The site to be covered on this STAS/SEC14 domain-containing protein from Sandaracinus amylolyticus mixes helices, rich in alanine and aromatic side chains, with loops that expose backbone and charged groups. A binder has to bury the greasy parts without stranding the polar ones, and here the job falls to an 88-residue, strand-rich minibinder. All structures and effects on binding below come from computational prediction, not measurement.

Target: MKLPRRISRYDAENDLLFVDATGIKASTIEMVDAIFDELDALAEKYPGRYAMICWKDVEIGSPAVAAHYGARAAKWNARLAGAVRYAANDPVLRSYIRTEALKHQKSGMRSNLFETYEEALQAVREMRDARKRA

Starting binder: QVELVVEVVLVPKDDGDYELVNADAQVVEDADGNVVEVVAELVNDDGNQVIRVFVRREGDENFIEVDVTLLPGPDPGTFLLKIRYPRR

In silico complex, binder last:
Amino acid sequence: MKLPRRISRYDAENDLLFVDATGIKASTIEMVDAIFDELDALAEKYPGRYAMICWKDVEIGSPAVAAHYGARAAKWNARLAGAVRYAANDPVLRSYIRTEALKHQKSGMRSNLFETYEEALQAVREMRDARKRA
Amino acid sequence: QVELVVEVVLVPKDDGDYELVNADAQVVEDADGNVVEVVAELVNDDGNQVIRVFVRREGDENFIEVDVTLLPGPDPGTFLLKIRYPRR
Repeated sequence: MKLPRRISRYDAENDLLFVDATGIKASTIEMVDAIFDELDALAEKYPGRYAMICWKDVEIGSPAVAAHYGARAAKWNARLAGAVRYAANDPVLRSYIRTEALKHQKSGMRSNLFETYEEALQAVREMRDARKRA
Repeated sequence: QVELVVEVVLVPKDDGDYELVNADAQVVEDADGNVVEVVAELVNDDGNQVIRVFVRREGDENFIEVDVTLLPGPDPGTFLLKIRYPRR
């Protein structure tokens, strides 16, 4: 199974893995494998980077596919220094994103979910700066 | 129609099926400010598990079954249910 398009690239300017999953309907196990085979290959070529993911309009077809997605995502995340996500101002997700940001602010934990590309990129820069000082 | 999002977790069971966590009776506000009770369940339908979602709007006696789309969550193993139902 091949994806209808390449969804990821190494962003040399920002030294991160950029994933544009916009509009992907992960309806089958094979589609999930195709997604993560690409992401894993890129993370192997550029190990230890942050990833930045756009998941505007992404859907999962069933609970069984979702469970497989979660397992593959956990393995992929383990190859990274960290990951952040943004919804590109998706209005359906806006309220959820803002609520999650408040929970993280109150807990002192860093949020990994943002409304915009610019917010997500700034978060990566801050994570890098904090890591350098640690 | 009215849309809202709730978070759930899929946990594997020993028999190869899954269970939803955080799917029992959540009380949330919809985009119009109405209080709704949301219940989700996993059911087997001809050997495949599907998610069914029911809402009861404040003041209603009965739950109604609503449209649901499954989305990835922000962390591995977490998922979002995008729920749509008619405005009163």

### Candidate 1: V5R/L70V

The binder's V5 rests on target L93 and Y96, while L70 pairs backbone to backbone with target I60 and touches I60 and S62. With V5R/L70V, the predicted complex seems far more loosely bound. No reliable binding mode emerges. Arginine probably suits that hydrophobic patch poorly, and valine shortens the reach at 70, but either could be responsible.

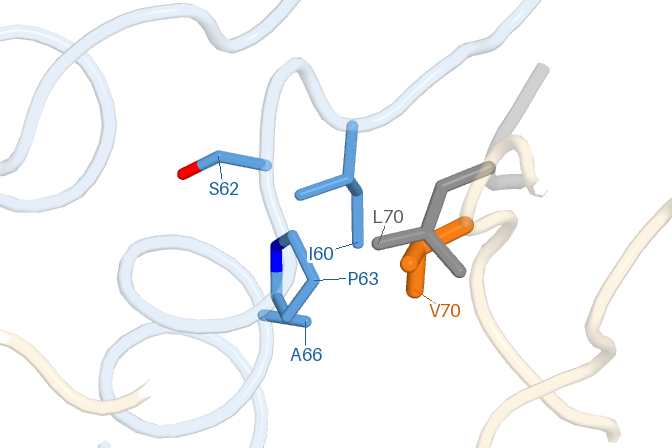
L70V near target I60, S62, P63 and A66, with the old side chain gray, the new one orange and target residues blue. Dashes in these pictures mark polar contacts in a single prediction; only those that persist from model to model count as bonds in the text.

### Candidate 2: E7L/P72N

Binder E7 hydrogen-bonds to target Y96, close to the like charge of target E100, and P72 nestles against target V58, I60 and Y69. Introduced into the current lead, E7L/P72N produces a predicted loss in binding. L7 only grazes Y96, and N72 gains a backbone hydrogen bond to target V58 but leaves I60. The lost side-chain bond and packing may outweigh any relief from repulsion.

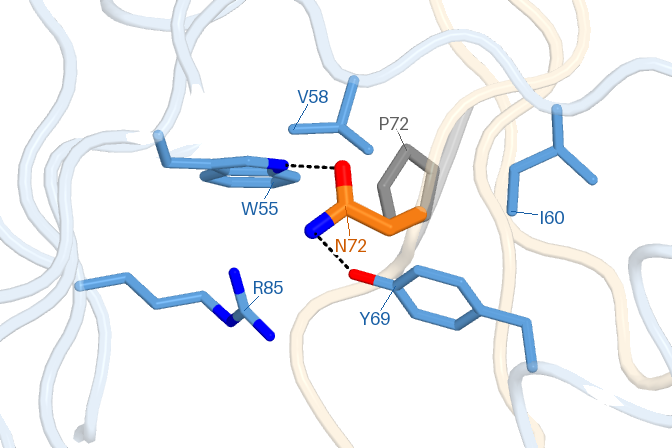
P72N among target W55, V58, I60, Y69 and R85.

### Candidate 3: L10F/L71M/F79I/L80V

Binder L10 touches target P63 and A66, L71 touches E59, F79 covers I60 and A66, and L80 meets Y96. The computed call on these mutations is worse. M71 shifts to target W55, K56 and L93, and V80 adds W55, but F10 gives up A66 and I79 gives up I60. Staying hydrophobic evidently does not guarantee the same fit.

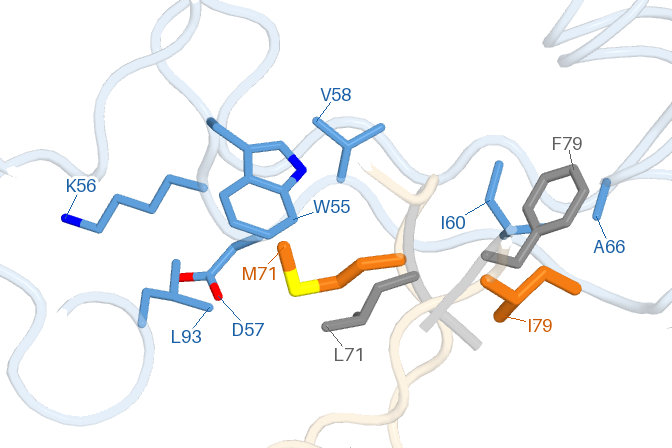
L71M and F79I with target W55, V58, I60, A66, L93 and neighbors.

### Candidate 4: E7T/L70N

These mutations replace the binder's hydrogen-bond partner for target Y96 and the leucine lying on target I60 and S62. They give a predicted affinity that is compromised. T7 hardly reaches Y96. N70 keeps the backbone pairing and adds a hydrogen bond to the target's G61 backbone, but loses S62, while binder F79 slips off I60. The new bond apparently cannot cover those losses.

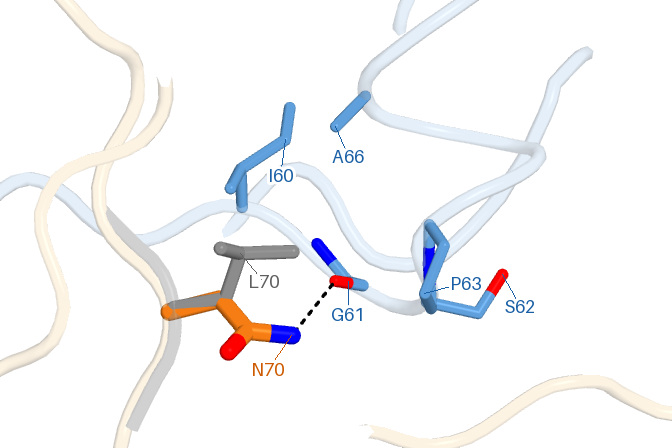
L70N beside target I60, G61, S62, P63 and A66.

### Candidate 5: L10I/L71M/P76M/L80V

Binder P76 sits on target A73 and A74, while the three leucines contact target P63 and A66 (L10), E59 (L71) and Y96 (L80). As far as predicted binding goes, this set is about neutral. M76 reaches target A73, W76 and N77, M71 finds W55 and L93, V80 swaps Y96 for W55, and I10 keeps only P63. Gains and losses may cancel, and the lead is unchanged.

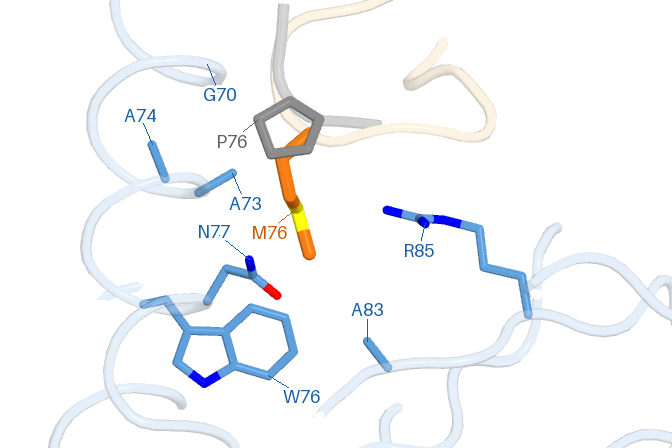
P76M near target A73, A74, W76, N77 and neighbors.

### Candidate 6: V5T/F79W

Binder V5 lies against target L93 and Y96, and F79 against target I60 and A66. For binding to the target, V5T/F79W is predicted to be highly detrimental. The model cannot settle on a placement. Threonine keeps valine's shape but brings a hydroxyl to a greasy patch, and tryptophan may be too bulky for the space at 79.

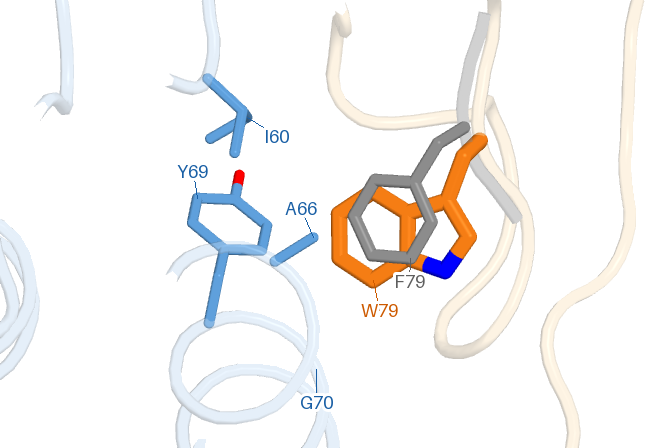
F79W against target I60, A66, Y69 and G70.

### Candidate 7: E7K/L80V

Both original binder residues contact target Y96, E7 by hydrogen bonding and L80 by packing. With E7K/L80V, the modelled complex seems more loosely bound. V80 touches target W55 and Y96, but K7 scarcely meets Y96 and forms no salt bridge to target E100. All three replacements of E7 lose the tyrosine bond and fall behind, which suggests that it matters, although each had a companion mutation.

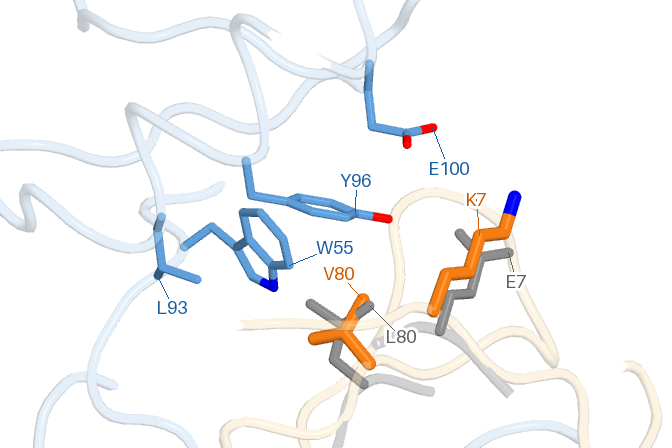
L80V and E7K with target W55, L93, Y96 and E100.

### Candidate 8: L42V/I51V/P72H/G73S

Binder L42 and I51 both press on target P63, P72 fits against target V58, I60 and Y69, and G73 brushes target R85. In the current lead, these mutations produce a large predicted loss in binding. No dependable complex is found. Two shorter side chains could uncover P63, while replacing proline and glycine could reshape the start of the binder's loop.

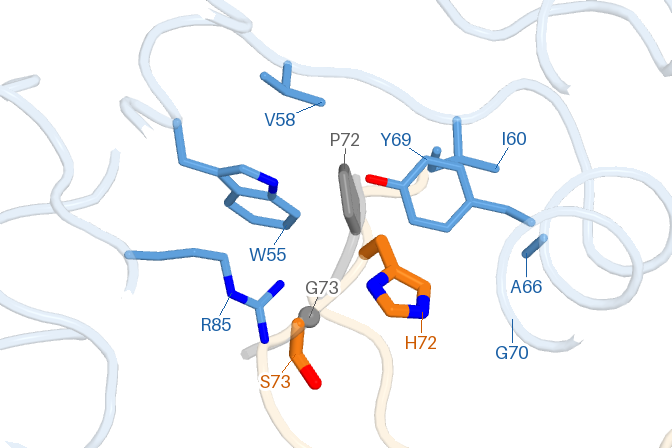
P72H and G73S among target V58, I60, Y69, R85 and neighbors.

### Candidate 9: L42V/L71I/P74I/P76A

Binder L42 contacts target P63, L71 contacts E59, the P74 backbone hydrogen-bonds to R85, and P76 covers A73 and A74. Here the computed call is far worse. I74 keeps the backbone bond and gains target W55, Y96 and L113, but V42 disengages, I71 makes only glancing contact, and A76 retains just A74. Hydrogen bonds from binder E7 to Y96 and D75 to target N112 also vanish, so the damage seems widely spread.

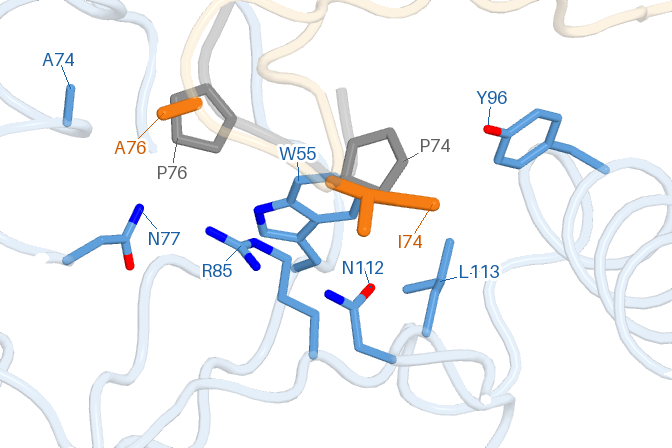
P74I and P76A with target W55, A74, R85, Y96, L113 and neighbors.

### Candidate 10: V50A/D75G

Binder V50 only skims target P63, and D75 hydrogen-bonds to target N112. Introduced into the binder, V50A/D75G gives a predicted affinity that is roughly conserved. A50 remains marginal and G75 has no lasting contact. The D75 bond therefore looks dispensable, perhaps because water can satisfy the same groups. Neither mutation is kept.

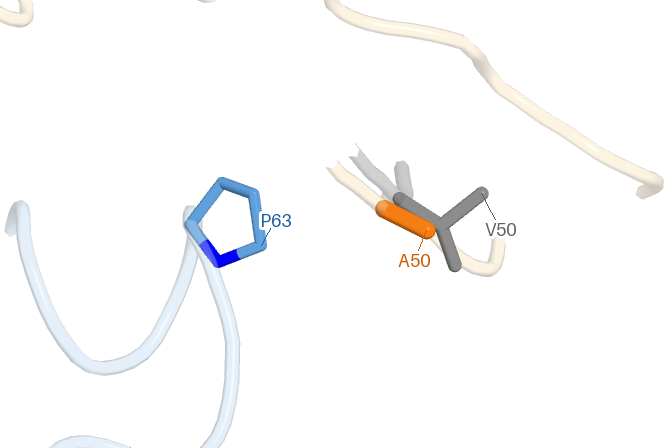
V50A next to target P63.

### Candidate 11: E3K/V50L/P74Q/F79L

Binder E3 leans on target V92, V50 skims P63, P74 bonds through its backbone to R85, and F79 lies over I60 and A66. As far as binding goes, the combination is modelled as roughly neutral. K3 and L50 make little contact and L79 keeps only A66, while Q74 touches target L113 and makes a backbone bond to N112. These positions seem to allow some variation, though compensation is possible. The starting binder remains the lead.

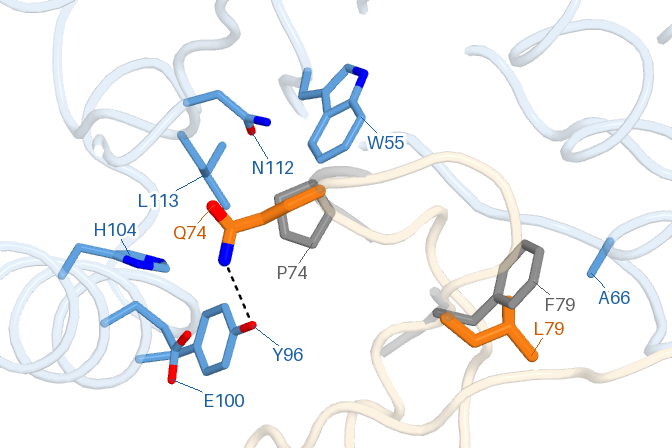
P74Q and F79L with target A66, N112, L113 and neighbors.

### Candidate 12: V28E/E37R

Binder V28 and E37, on the third and fourth strands, have no persistent contact with the target. For predicted binding, V28E/E37R is beneficial. The new residues also stay clear of the interface, although binder L10 picks up target A67. The contacts do not really explain the gain, which might come from steadier strands in the binder. This becomes the current lead, and both mutations carry forward.

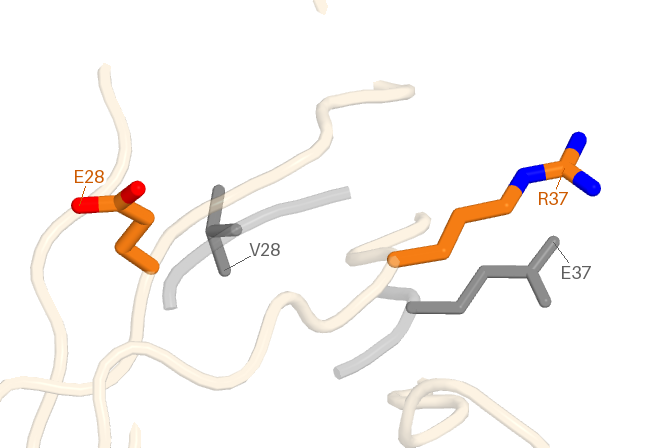
V28E and E37R, with no target residue close enough to draw.

### Candidate 13: L10D/L42K/L71N/P74R

In the current lead, L10 covers target A66 and A67, L42 meets P63, L71 meets E59, and the P74 backbone bonds to R85. With these mutations, the predicted complex seems much more loosely bound. There is no credible docked arrangement. A likely cause is burying charge against alanine and proline side chains, which offer nothing to replace the lost water.

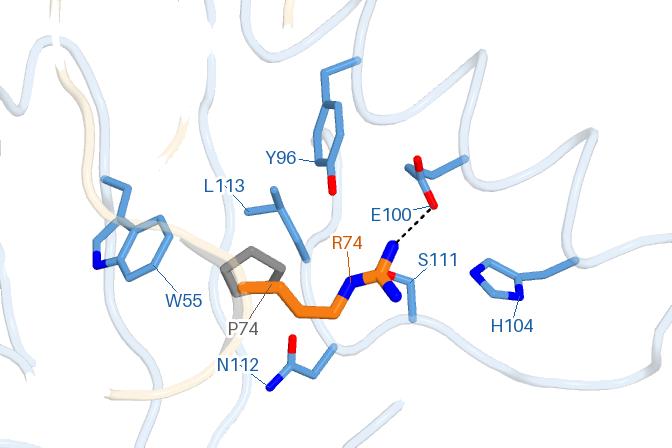
P74R near target W55, Y96, E100, N112, L113 and neighbors.

### Candidate 14: L42A/L80I

Binder L42 rests on target P63 and L80 on target Y96. Introduced into the current lead, L42A/L80I produces a large computed loss in binding. I80 still touches Y96, but A42 no longer holds the target, and binder V5 and L10 lose target L93 and A67 respectively. Binder K82 trades target V92 for a salt bridge to D90. Losing the leucine at 42 is the likelier culprit, since every candidate replacing it falls far behind, though none changes it alone.

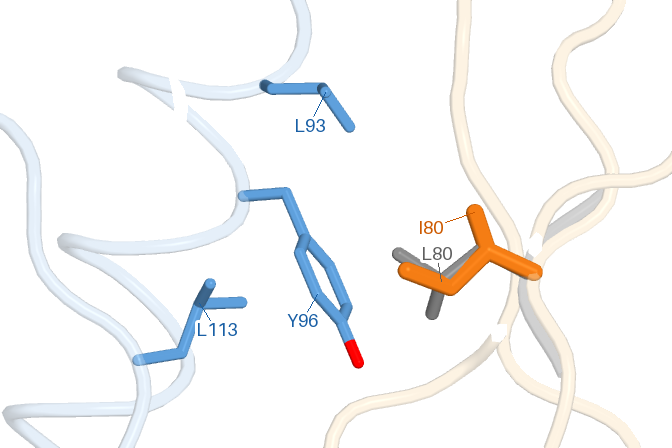
L80I with target L93, Y96 and L113.

### Candidate 15: P72L/L80V

Binder P72 now fits among target W55, V58, I60 and Y69, with L80 on target Y96. The predicted call on P72L/L80V is far worse. L72 makes backbone hydrogen bonds to W55 and V58 but loses I60, and V80 moves from Y96 to W55. Since L80V also appeared in a neutral candidate, suspicion falls mainly on position 72, where proline's compact ring may set both the packing and the backbone path.

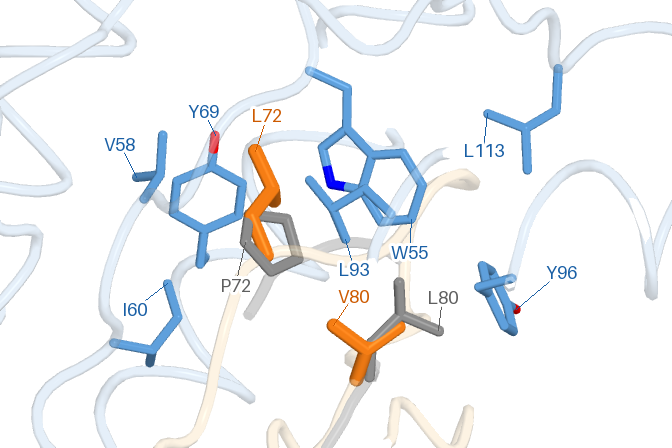
P72L and L80V among target W55, V58, I60, Y69, Y96 and neighbors.

### Candidate 16: D17T/Q26E/V50R/G77D

Binder D17 and Q26 make no regular target contact, while V50 and G77 just brush target P63 and G70 respectively. Together, the mutations give a predicted affinity that is improved. R50 stays marginal, the other three make no consistent contact, and binder P76 gains target G70. The loop may be seated better, but the contacts say little and no single mutation can take the credit. All four carry forward in the new lead.

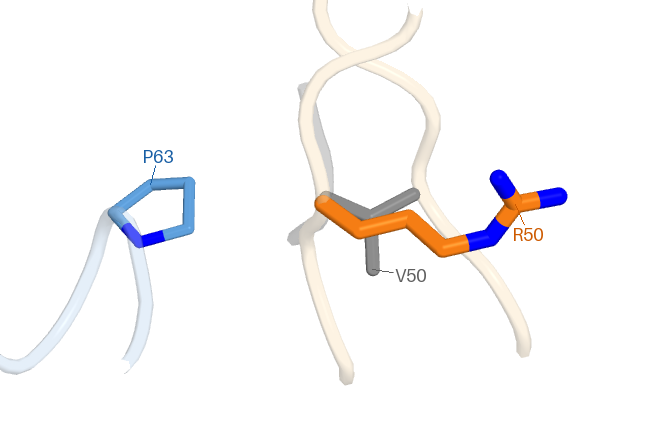
V50R next to target P63.

### Candidate 17: T69H/G73V

Binder T69 lies against target E59, and G73 lightly touches target W55. As far as predicted binding goes, T69H/G73V is strongly detrimental. No convincing binding mode remains. Histidine may crowd the backbone pairing next door, or the loop may need glycine's small size and flexibility, which would also fit candidate 8.

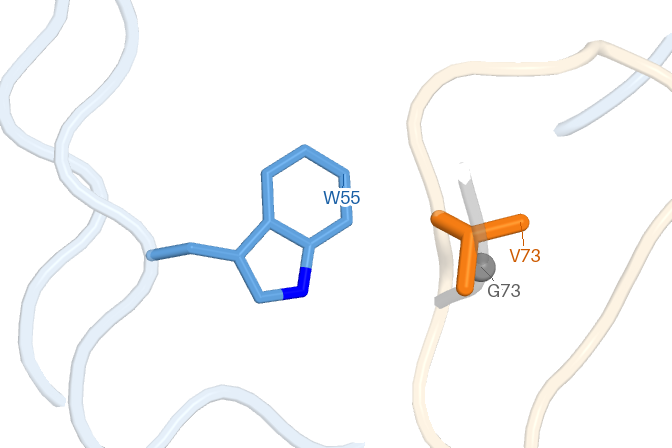
G73V beside target W55.

### The resulting design

The best design overall is candidate 16, which carries D17T/Q26E/V28E/E37R/V50R/G77D. It has a confidently modelled interface and is predicted to bind far better than the start.

Final binder: QVELVVEVVLVPKDDGTYELVNADAEVEEDADGNVVRVVAELVNDDGNQRIRVFVRREGDENFIEVDVTLLPGPDPDTFLLKIRYPRR

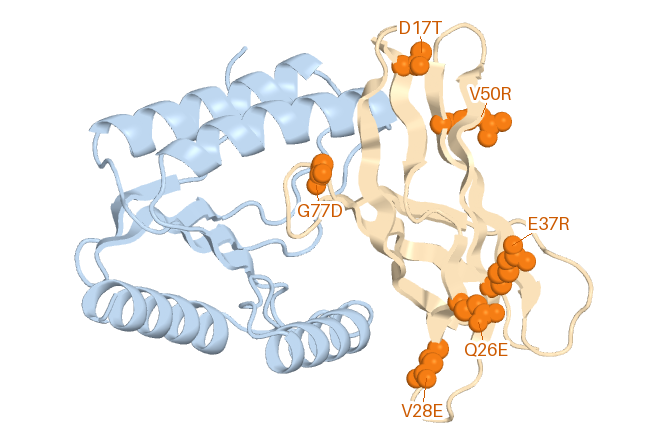
The whole final complex, with the target pale blue, the binder pale orange and side chains that differ from the start shown as orange spheres.

### What this target wants from a binder

The predictions favor a strand that pairs with the backbone of target I60, as binder L70 does, followed by a compact proline at 72 against target W55, V58, I60 and Y69, and a glycine at 73. They favor full-length aliphatic side chains at binder 42 and 51 over target P63, and nonpolar ones at 10, 76 and 79 along the target helix from A66 to A74. Target Y96 is best served by hydrophobic residues at binder 5 and 80 plus a hydrogen-bonding glutamate at 7, despite target E100 nearby.

Binder positions 3, 50, 74 and 75 look more forgiving, and both predicted gains come from mutations at or beyond the rim of the interface. Because mutations always came in groups, these position-by-position preferences are inferences. On that basis, the predictions argue against putting charge on the hydrophobic patches, shortening L42, adding bulk at 72, 73 or 79, and giving up snug packing for an extra hydrogen bond.